# Mutating a minibinder against RteC

The starting design is an 89-residue helical minibinder set against the RteC protein of Mariniphaga sp., whose sequence here may be a single domain.

Target sequence: MAIGWLINKGNTLSVAIEANRKLDEPIPTWTGKGIYLLEIILSTQEAGFINHGNLTTKFMTDYFAKVFNISIKDGSGGYGDMRGRVKSRTPCLDLMKKLLEEKMDRDDAKDRKRRK

Starting binder sequence: SDEEEDIDLLMSNLARAVKKGTHPVSLMVIKALHQVAAQSLSLMRYLKSKYEELLKKVDPKEKNKVSTVKDAIKEVERMIKEKKKELGQ

Predicted structure:
Amino acid sequence: MAIGWLINKGNTLSVAIEANRKLDEPIPTWTGKGIYLLEIILSTQEAGFINHGNLTTKFMTDYFAKVFNISIKDGSGGYGDMRGRVKSRTPCLDLMKKLLEEKMDRDDAKDRKRRK
Amino acid sequence: SDEEEDIDLLMSNLARAVKKGTHPVSLMVIKALHQVAAQSLSLMRYLKSKYEELLKKVDPKEKNKVSTVKDAIKEVERMIKEKKKELGQ
Repeated sequence: MAIGWLINKGNTLSVAIEANRKLDEPIPTWTGKGIYLLEIILSTQEAGFINHGNLTTKFMTDYFAKVFNISIKDGSGGYGDMRGRVKSRTPCLDLMKKLLEEKMDRDDAKDRKRRK
Repeated sequence: SDEEEDIDLLMSNLARAVKKGTHPVSLMVIKALHQVAAQSLSLMRYLKSKYEELLKKVDPKEKNKVSTVKDAIKEVERMIKEKKKELGQ
């Protein structure tokens, strides 16, 4: 009993100290459009990449919004807006694919230059 | 009590973590808060009142921060219900 109490007290103080230290660290913060984060969440859920797709959209939206330090609009309203788009329903995924492929092309070009 | 002092210390860390938007830090502190509060019904009720005070200070437009505190309240409410059942109601 006494040893267990002392271990629990030490753990509490250790958490308080560590929390205080971590509060000075940079915070991952989503700086893009909130609807883009929702698009990533919905596509990830449909693909089943997190918990085999078994988490609700609300749970996923709440979790990612907290992790990336942002407030985003309710998922059902945002999804409706996506479905109604004329040009592309998935502009975030389109942009991310394009930008990543361009990075690969730039890095390939750098590798060719260094070999020369 | 010593436990209430521990809760007060961790609550000050939580308030800062919530304000700053550092969700992993908030979760770490909430977990520790619930471990301390689990010792008694009195501590669980003390903690719940502290969460309610914090919730009043959070900007209601920041739904992610509001949700973090509300989820913590729901969990301590669940703990209270379970503890009452264990004590024979």

All structures and effects on binding described here are computational predictions, not experimental measurements.

The binder's first helix runs along the target from Lys9 to Ile27, with binder Leu9, Leu10 and Asn13 resting on the patch formed by target Thr12, Val15, Ala16 and Ala19. From the second helix, Val25, Met28 and Ala32 cover the neighbouring surface, while His23 reaches target Lys66 and Val67. The fourth helix makes largely polar contacts around target Lys66 and Ser71. Each mutant is built from and compared with the working design, meaning the best so far.

## R16E/N64D

This double mutant ranks far worse, and no reliable pose emerges. Binder Arg16 had hydrogen-bonded to target Asn20 and lain against Leu23, while binder Asn64 had touched target Ala65, Lys66 and Ile70 and bonded to Ser71. Both mutations add negative charge, and aspartate cannot donate a hydrogen bond as asparagine does. Either could be responsible.

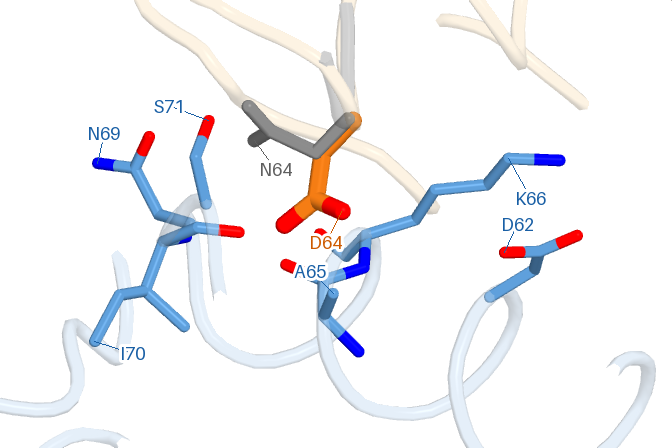
N64D laid onto the earlier pose near target Ala65, Lys66, Ile70 and Ser71, with the old side chain gray, the new one orange and target residues blue. These views use one predicted model apiece and draw its polar contacts as dashes; the discussion ignores those that don't recur across predictions.

## H23R

Arginine at binder position 23 ranks far worse, leaving the placement of the binder uncertain. The histidine ring had rested on target Lys66 and Val67. A flexible, positive side chain is probably a poor substitute beside a lysine and a hydrophobic valine.

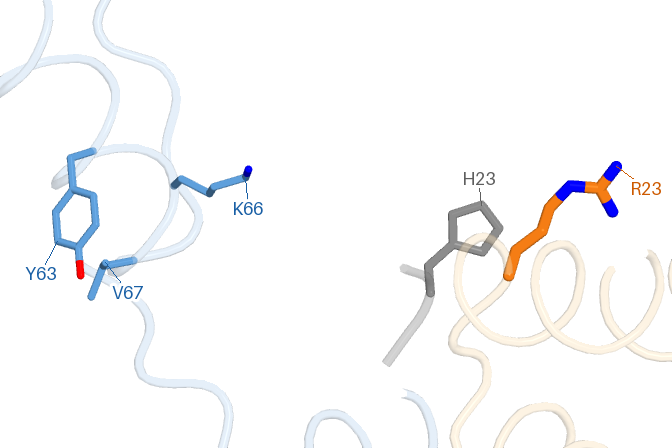
H23R beside target Tyr63, Lys66 and Val67.

## A17G

The A17G mutant ranks worse and has no dependable pose. Binder Ala17 only grazes target Leu23, so lost contact explains little. Glycine tends to destabilize helices, and may loosen the first helix here.

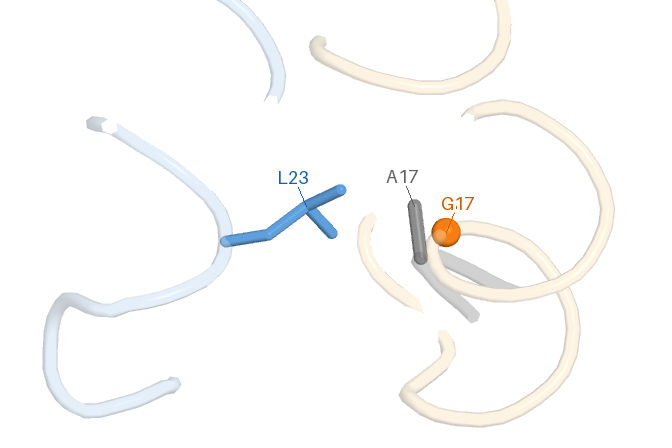
A17G near target Leu23.

## A32Y

With A32Y, the design ranks about the same. Alanine in the binder's second helix touched target Val15; tyrosine keeps that contact, reaches Asn11 and Thr12, and hydrogen-bonds to Thr12. There is evidently room for a ring, but extra contacts need not improve a design, and Ala32 stays.

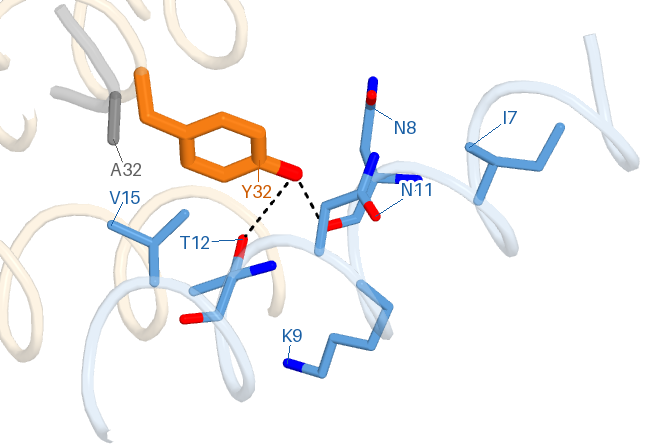
A32Y with target Asn11, Thr12, Val15 and their neighbours.

## H23Y

Tyrosine at position 23 ranks better and enters the working design. It retains histidine's contacts with target Lys66 and Val67 and extends to Tyr63. A larger, uncharged ring plausibly covers this partly hydrophobic surface better than histidine or arginine. Binder Asn64 also adjusts, exchanging its packing on target Ile70 for hydrogen bonds to the backbones of Ala65 and Ile70.

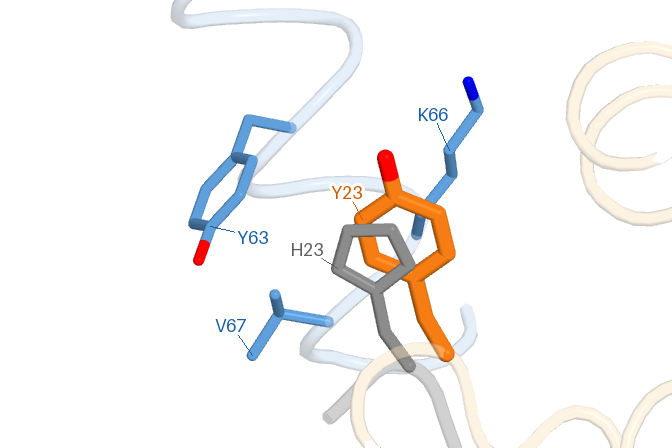
H23Y against target Tyr63, Lys66 and Val67.

## V25I

V25I ranks far worse, and the complex no longer settles into a credible pose. Binder Val25 had sat among target Ala19, Lys22 and Leu23. Isoleucine is only one carbon larger, which suggests a fit too snug for even a conservative enlargement.

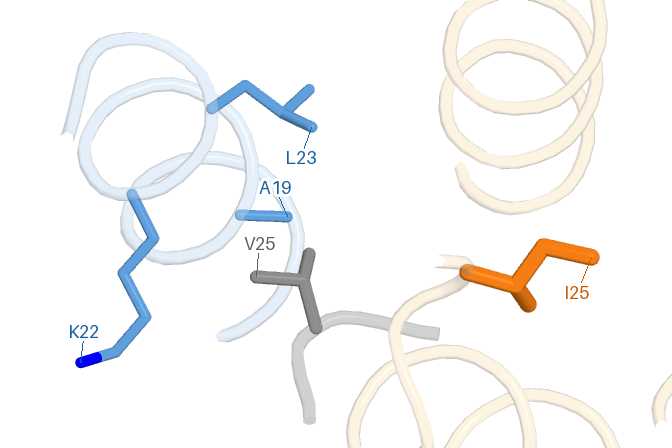
V25I laid onto the earlier pose among target Ala19, Lys22 and Leu23.

## M28V

Replacing binder Met28 with valine gives a mutant that ranks worse. Methionine stretched across to target Glu18 and Ala19, whereas valine merely brushes Val15. The short, branched side chain apparently lacks the reach this position needs.

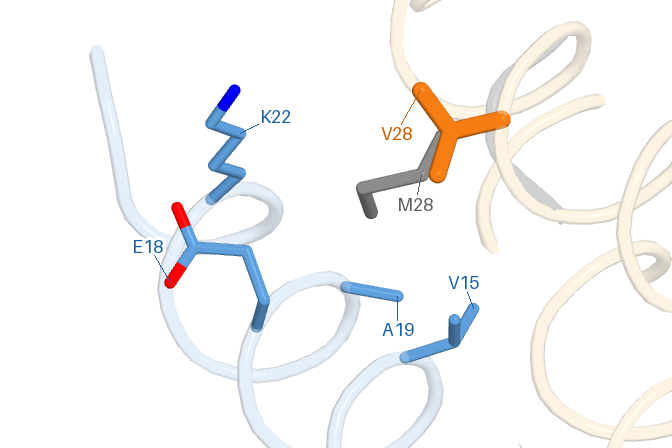
M28V near target Val15, Glu18, Ala19 and Lys22.

## D2E

The D2E mutant ranks better and becomes the working design. Near the start of the binder's first helix, aspartate had hardly reached target Lys9. Glutamate lies against target Trp5 and hydrogen-bonds to it, so the extra length may be what helps.

Distant contacts shift too. The binder's backbone bonds to target Asn69 at Lys20, and to Ser71 at Lys61 and Lys63, while binder Asn64 lets go of the Ala65 and Ile70 backbones. The gain may therefore not be purely local.

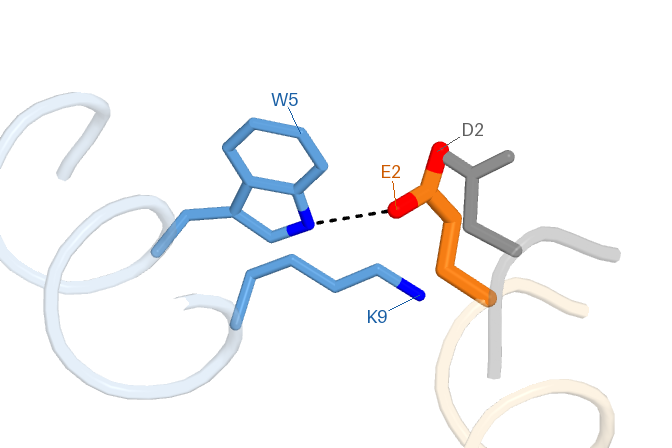
D2E near target Trp5 and Lys9.

## M44Q

M44Q leaves the ranking essentially unchanged and is not kept. This position lies in the binder's third helix, where neither side chain makes lasting contact with the target. Elsewhere, a hydrogen bond that the working design makes from Asn13 to the backbone of target Ala16 disappears, at no evident cost.

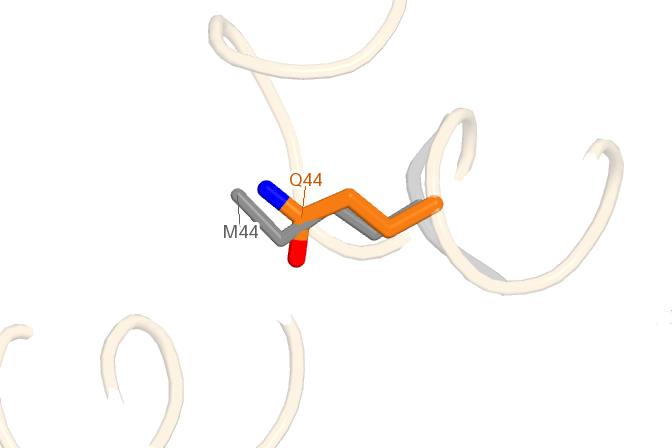
M44Q, with no target residue close enough to draw.

## A17V

Valine at binder position 17 ranks far worse. Like alanine, it only skims target Leu23, and it also skims Ala19. The losses occur around it: binder Val25 leaves target Leu23, and the hydrogen bonds from binder Asn13 to the Ala16 backbone and from the Lys20 backbone to Asn69 vanish. Valine may crowd its neighbours. Taken with glycine, this suggests a need for a small residue that favors a helix.

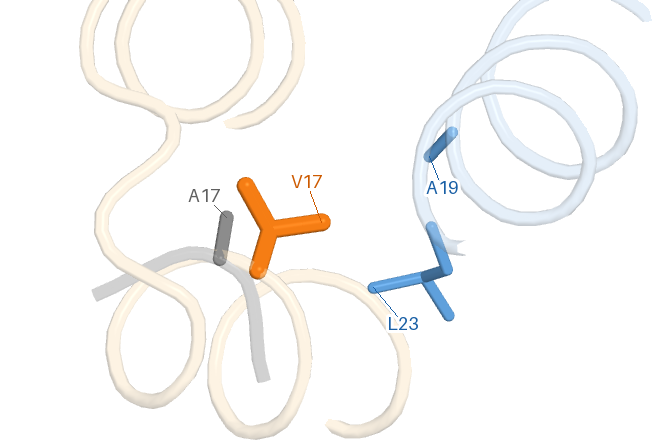
A17V near target Ala19 and Leu23.

## D6E/R16K

Together, these first-helix mutations rank about level with the working design and are not adopted. Binder Glu6 still touches target Lys9 and Thr12 but lacks aspartate's salt bridge to Lys9. Binder Lys16 stays on target Leu23 without arginine's hydrogen bond to Asn20, and binder Val25 slips off Leu23. Neither polar link appears indispensable.

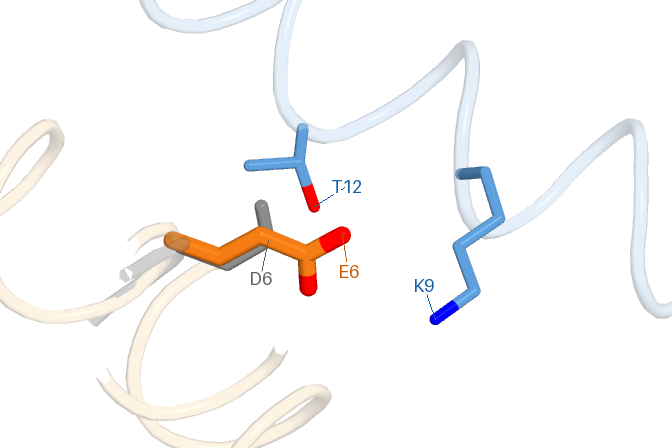
D6E beside target Lys9 and Thr12.

## T22N/Y23H

This pair ranks far worse. In the loop before the binder's second helix, Asn22 keeps threonine's contact with target Ile27 and adds Leu23. The restored His23 touches only target Lys66, giving up Tyr63 and Val67, and binder Lys61 loses its backbone bond to target Ser71. Removing tyrosine is a likely contributor given H23Y, though asparagine may share the blame.

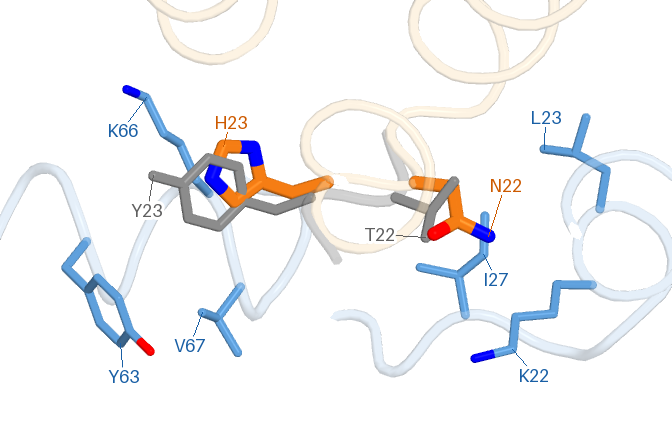
T22N/Y23H with target Leu23, Ile27, Tyr63, Lys66 and Val67.

## A32E

Glutamate at binder position 32 ranks worse. Much like tyrosine, it reaches beyond target Val15 to Asn11 and Thr12, and it hydrogen-bonds to both the side chain and backbone of Thr12. However, the binder's backbone bonds to target Asn69 and Ser71 are lost, even as binder Asn64 regains those to Ala65 and Ile70. Since tyrosine was tolerated, charge beside the hydrophobic Val15 is a likelier problem than size.

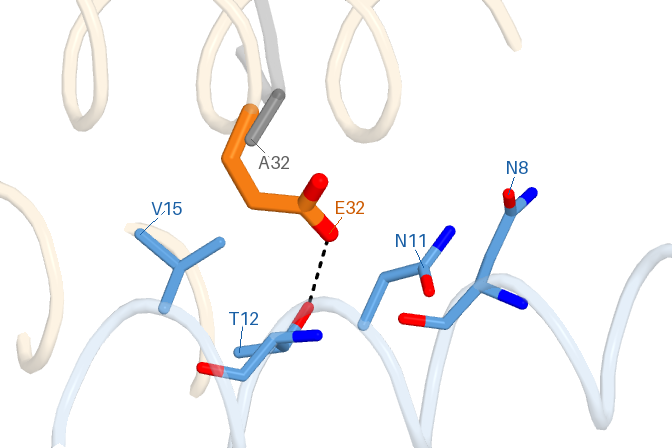
A32E with target Asn8, Asn11, Thr12 and Val15.

## G21Y

The G21Y mutant ranks far worse. The binder's loop glycine had only light contact with target Ile27, Lys66 and Asn69; tyrosine presses on Lys66 and Asn69 and bonds to the Lys66 backbone. Meanwhile, the backbone bonds from binder Lys20 to target Asn69, and from Lys61 and Lys63 to Ser71, all disappear. The ring may push the partners apart, or the turn may need a conformation that glycine adopts most easily.

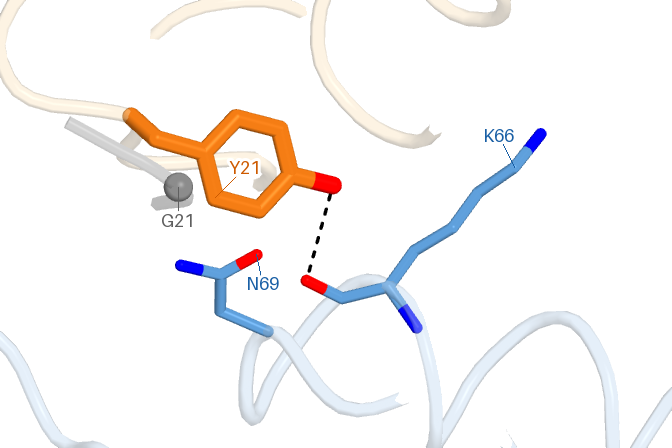
G21Y beside target Lys66 and Asn69.

## K20R

Despite preserving the charge, K20R ranks worse. At the end of the binder's first helix, arginine keeps lysine's hydrogen bond to the target Leu23 backbone and its contact with Ile27, and also leans on Leu23. The backbone bond to target Asn69 is missing, perhaps because the bulkier side chain shifts the helix end.

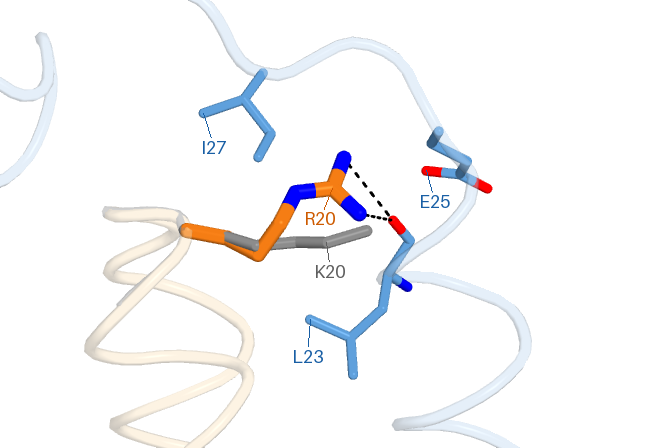
K20R near target Leu23, Glu25 and Ile27.

## D6A/N13V

The ranking barely moves with D6A/N13V, so the working design stands. Binder Ala6 retains target Thr12 but loses Lys9 and the salt bridge. Binder Val13 still touches target Ala16, without asparagine's hydrogen bond to that backbone or its contact with Ala19. Binder Met28 picks up target Val15 and Lys22, which may compensate. Once again, the salt bridge at position 6 looks optional.

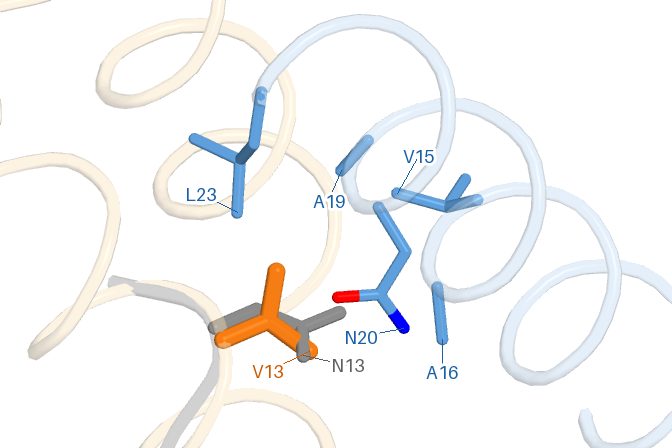
N13V near target Val15, Ala16, Ala19, Asn20 and Leu23.

## K20W/S67D

Combining K20W and S67D ranks far worse. Binder Trp20 keeps the contact with target Ile27 and the backbone bond to Asn69, but loses lysine's bond to the Leu23 backbone. In the binder's fourth helix, Asp67 gives up serine's hydrogen bond to target Lys66 and puts a negative charge near target Asp62. A new salt bridge from binder Lys63 to Asp62 does not rescue the mutant. Both mutations offer plausible causes, and their effects cannot be separated.

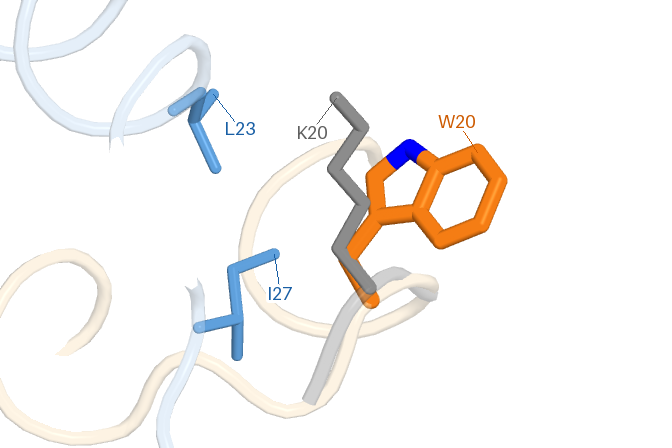
K20W near target Leu23 and Ile27.

## T22S/K70E

This mutant ranks better, and both mutations are carried forward. Binder Ser22 touches target Ile27 as threonine did, and position 70, in the fourth helix, has no persistent target contact as either lysine or glutamate. Elsewhere, binder Arg16 forms a salt bridge with target Asp24 and Ala17 settles onto Leu23, while Asn13 loses its bond to the Ala16 backbone. A smaller loop residue might let the first helix sit closer, or the charge reversal might suit the nearby lysine-bearing target surface, but neither mutation can be credited alone.

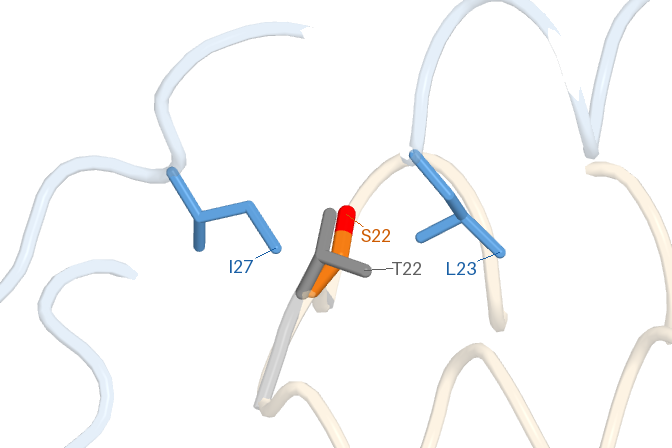
T22S beside target Leu23 and Ile27.

## The resulting design

The best design overall carries D2E/T22S/H23Y/K70E. It ranks far better than the start, and its interface is predicted with confidence.

Final binder sequence: SEEEEDIDLLMSNLARAVKKGSYPVSLMVIKALHQVAAQSLSLMRYLKSKYEELLKKVDPKEKNKVSTVEDAIKEVERMIKEKKKELGQ

Not every earlier contact survives. Binder Glu2 no longer shows a steady contact with target Trp5, nor Asp6 with Lys9. Binder Asp71 keeps its salt bridge to target Lys66 but lies close to the like-charged Asp62.

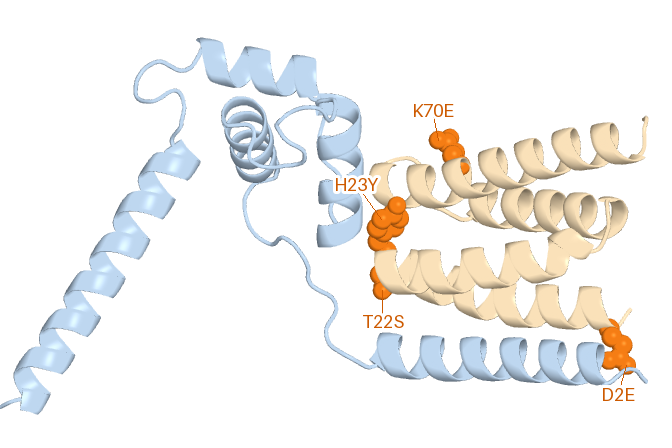
The whole final complex, with the target pale blue, the binder pale orange and the side chains that differ from the start as orange spheres.

## What this target wants from a binder

The predictions favor a closely fitted, largely hydrophobic cover for the target helix from Thr12 to Leu23. Binder Leu9 and Leu10, never varied here, provide part of it. The rest calls for a compact valine at 25, a long methionine at 28 and alanine at 17. On the target's Tyr63, Lys66 and Val67 patch, tyrosine is the preferred residue at binder position 23.

Around that core, the predictions favor glutamate at binder position 2, lysine at 20 and glycine at 21, with serine at 22 and glutamate at 70 supported only as a pair. Binder Arg16, Asn64 and Ser67 are reasonable to keep, although they were changed only in double mutants. Positions 6, 13 and 44 appear more forgiving.

The changes to avoid are extra bulk at binder positions 17, 20, 21 and 25, glycine at 17, a short side chain at 28, arginine at 23 and glutamate at 32. Acidic residues at 16, 64 and 67 are also suspect. Throughout, preserving the fit of the whole interface does more for predicted binding than simply adding contacts at one residue.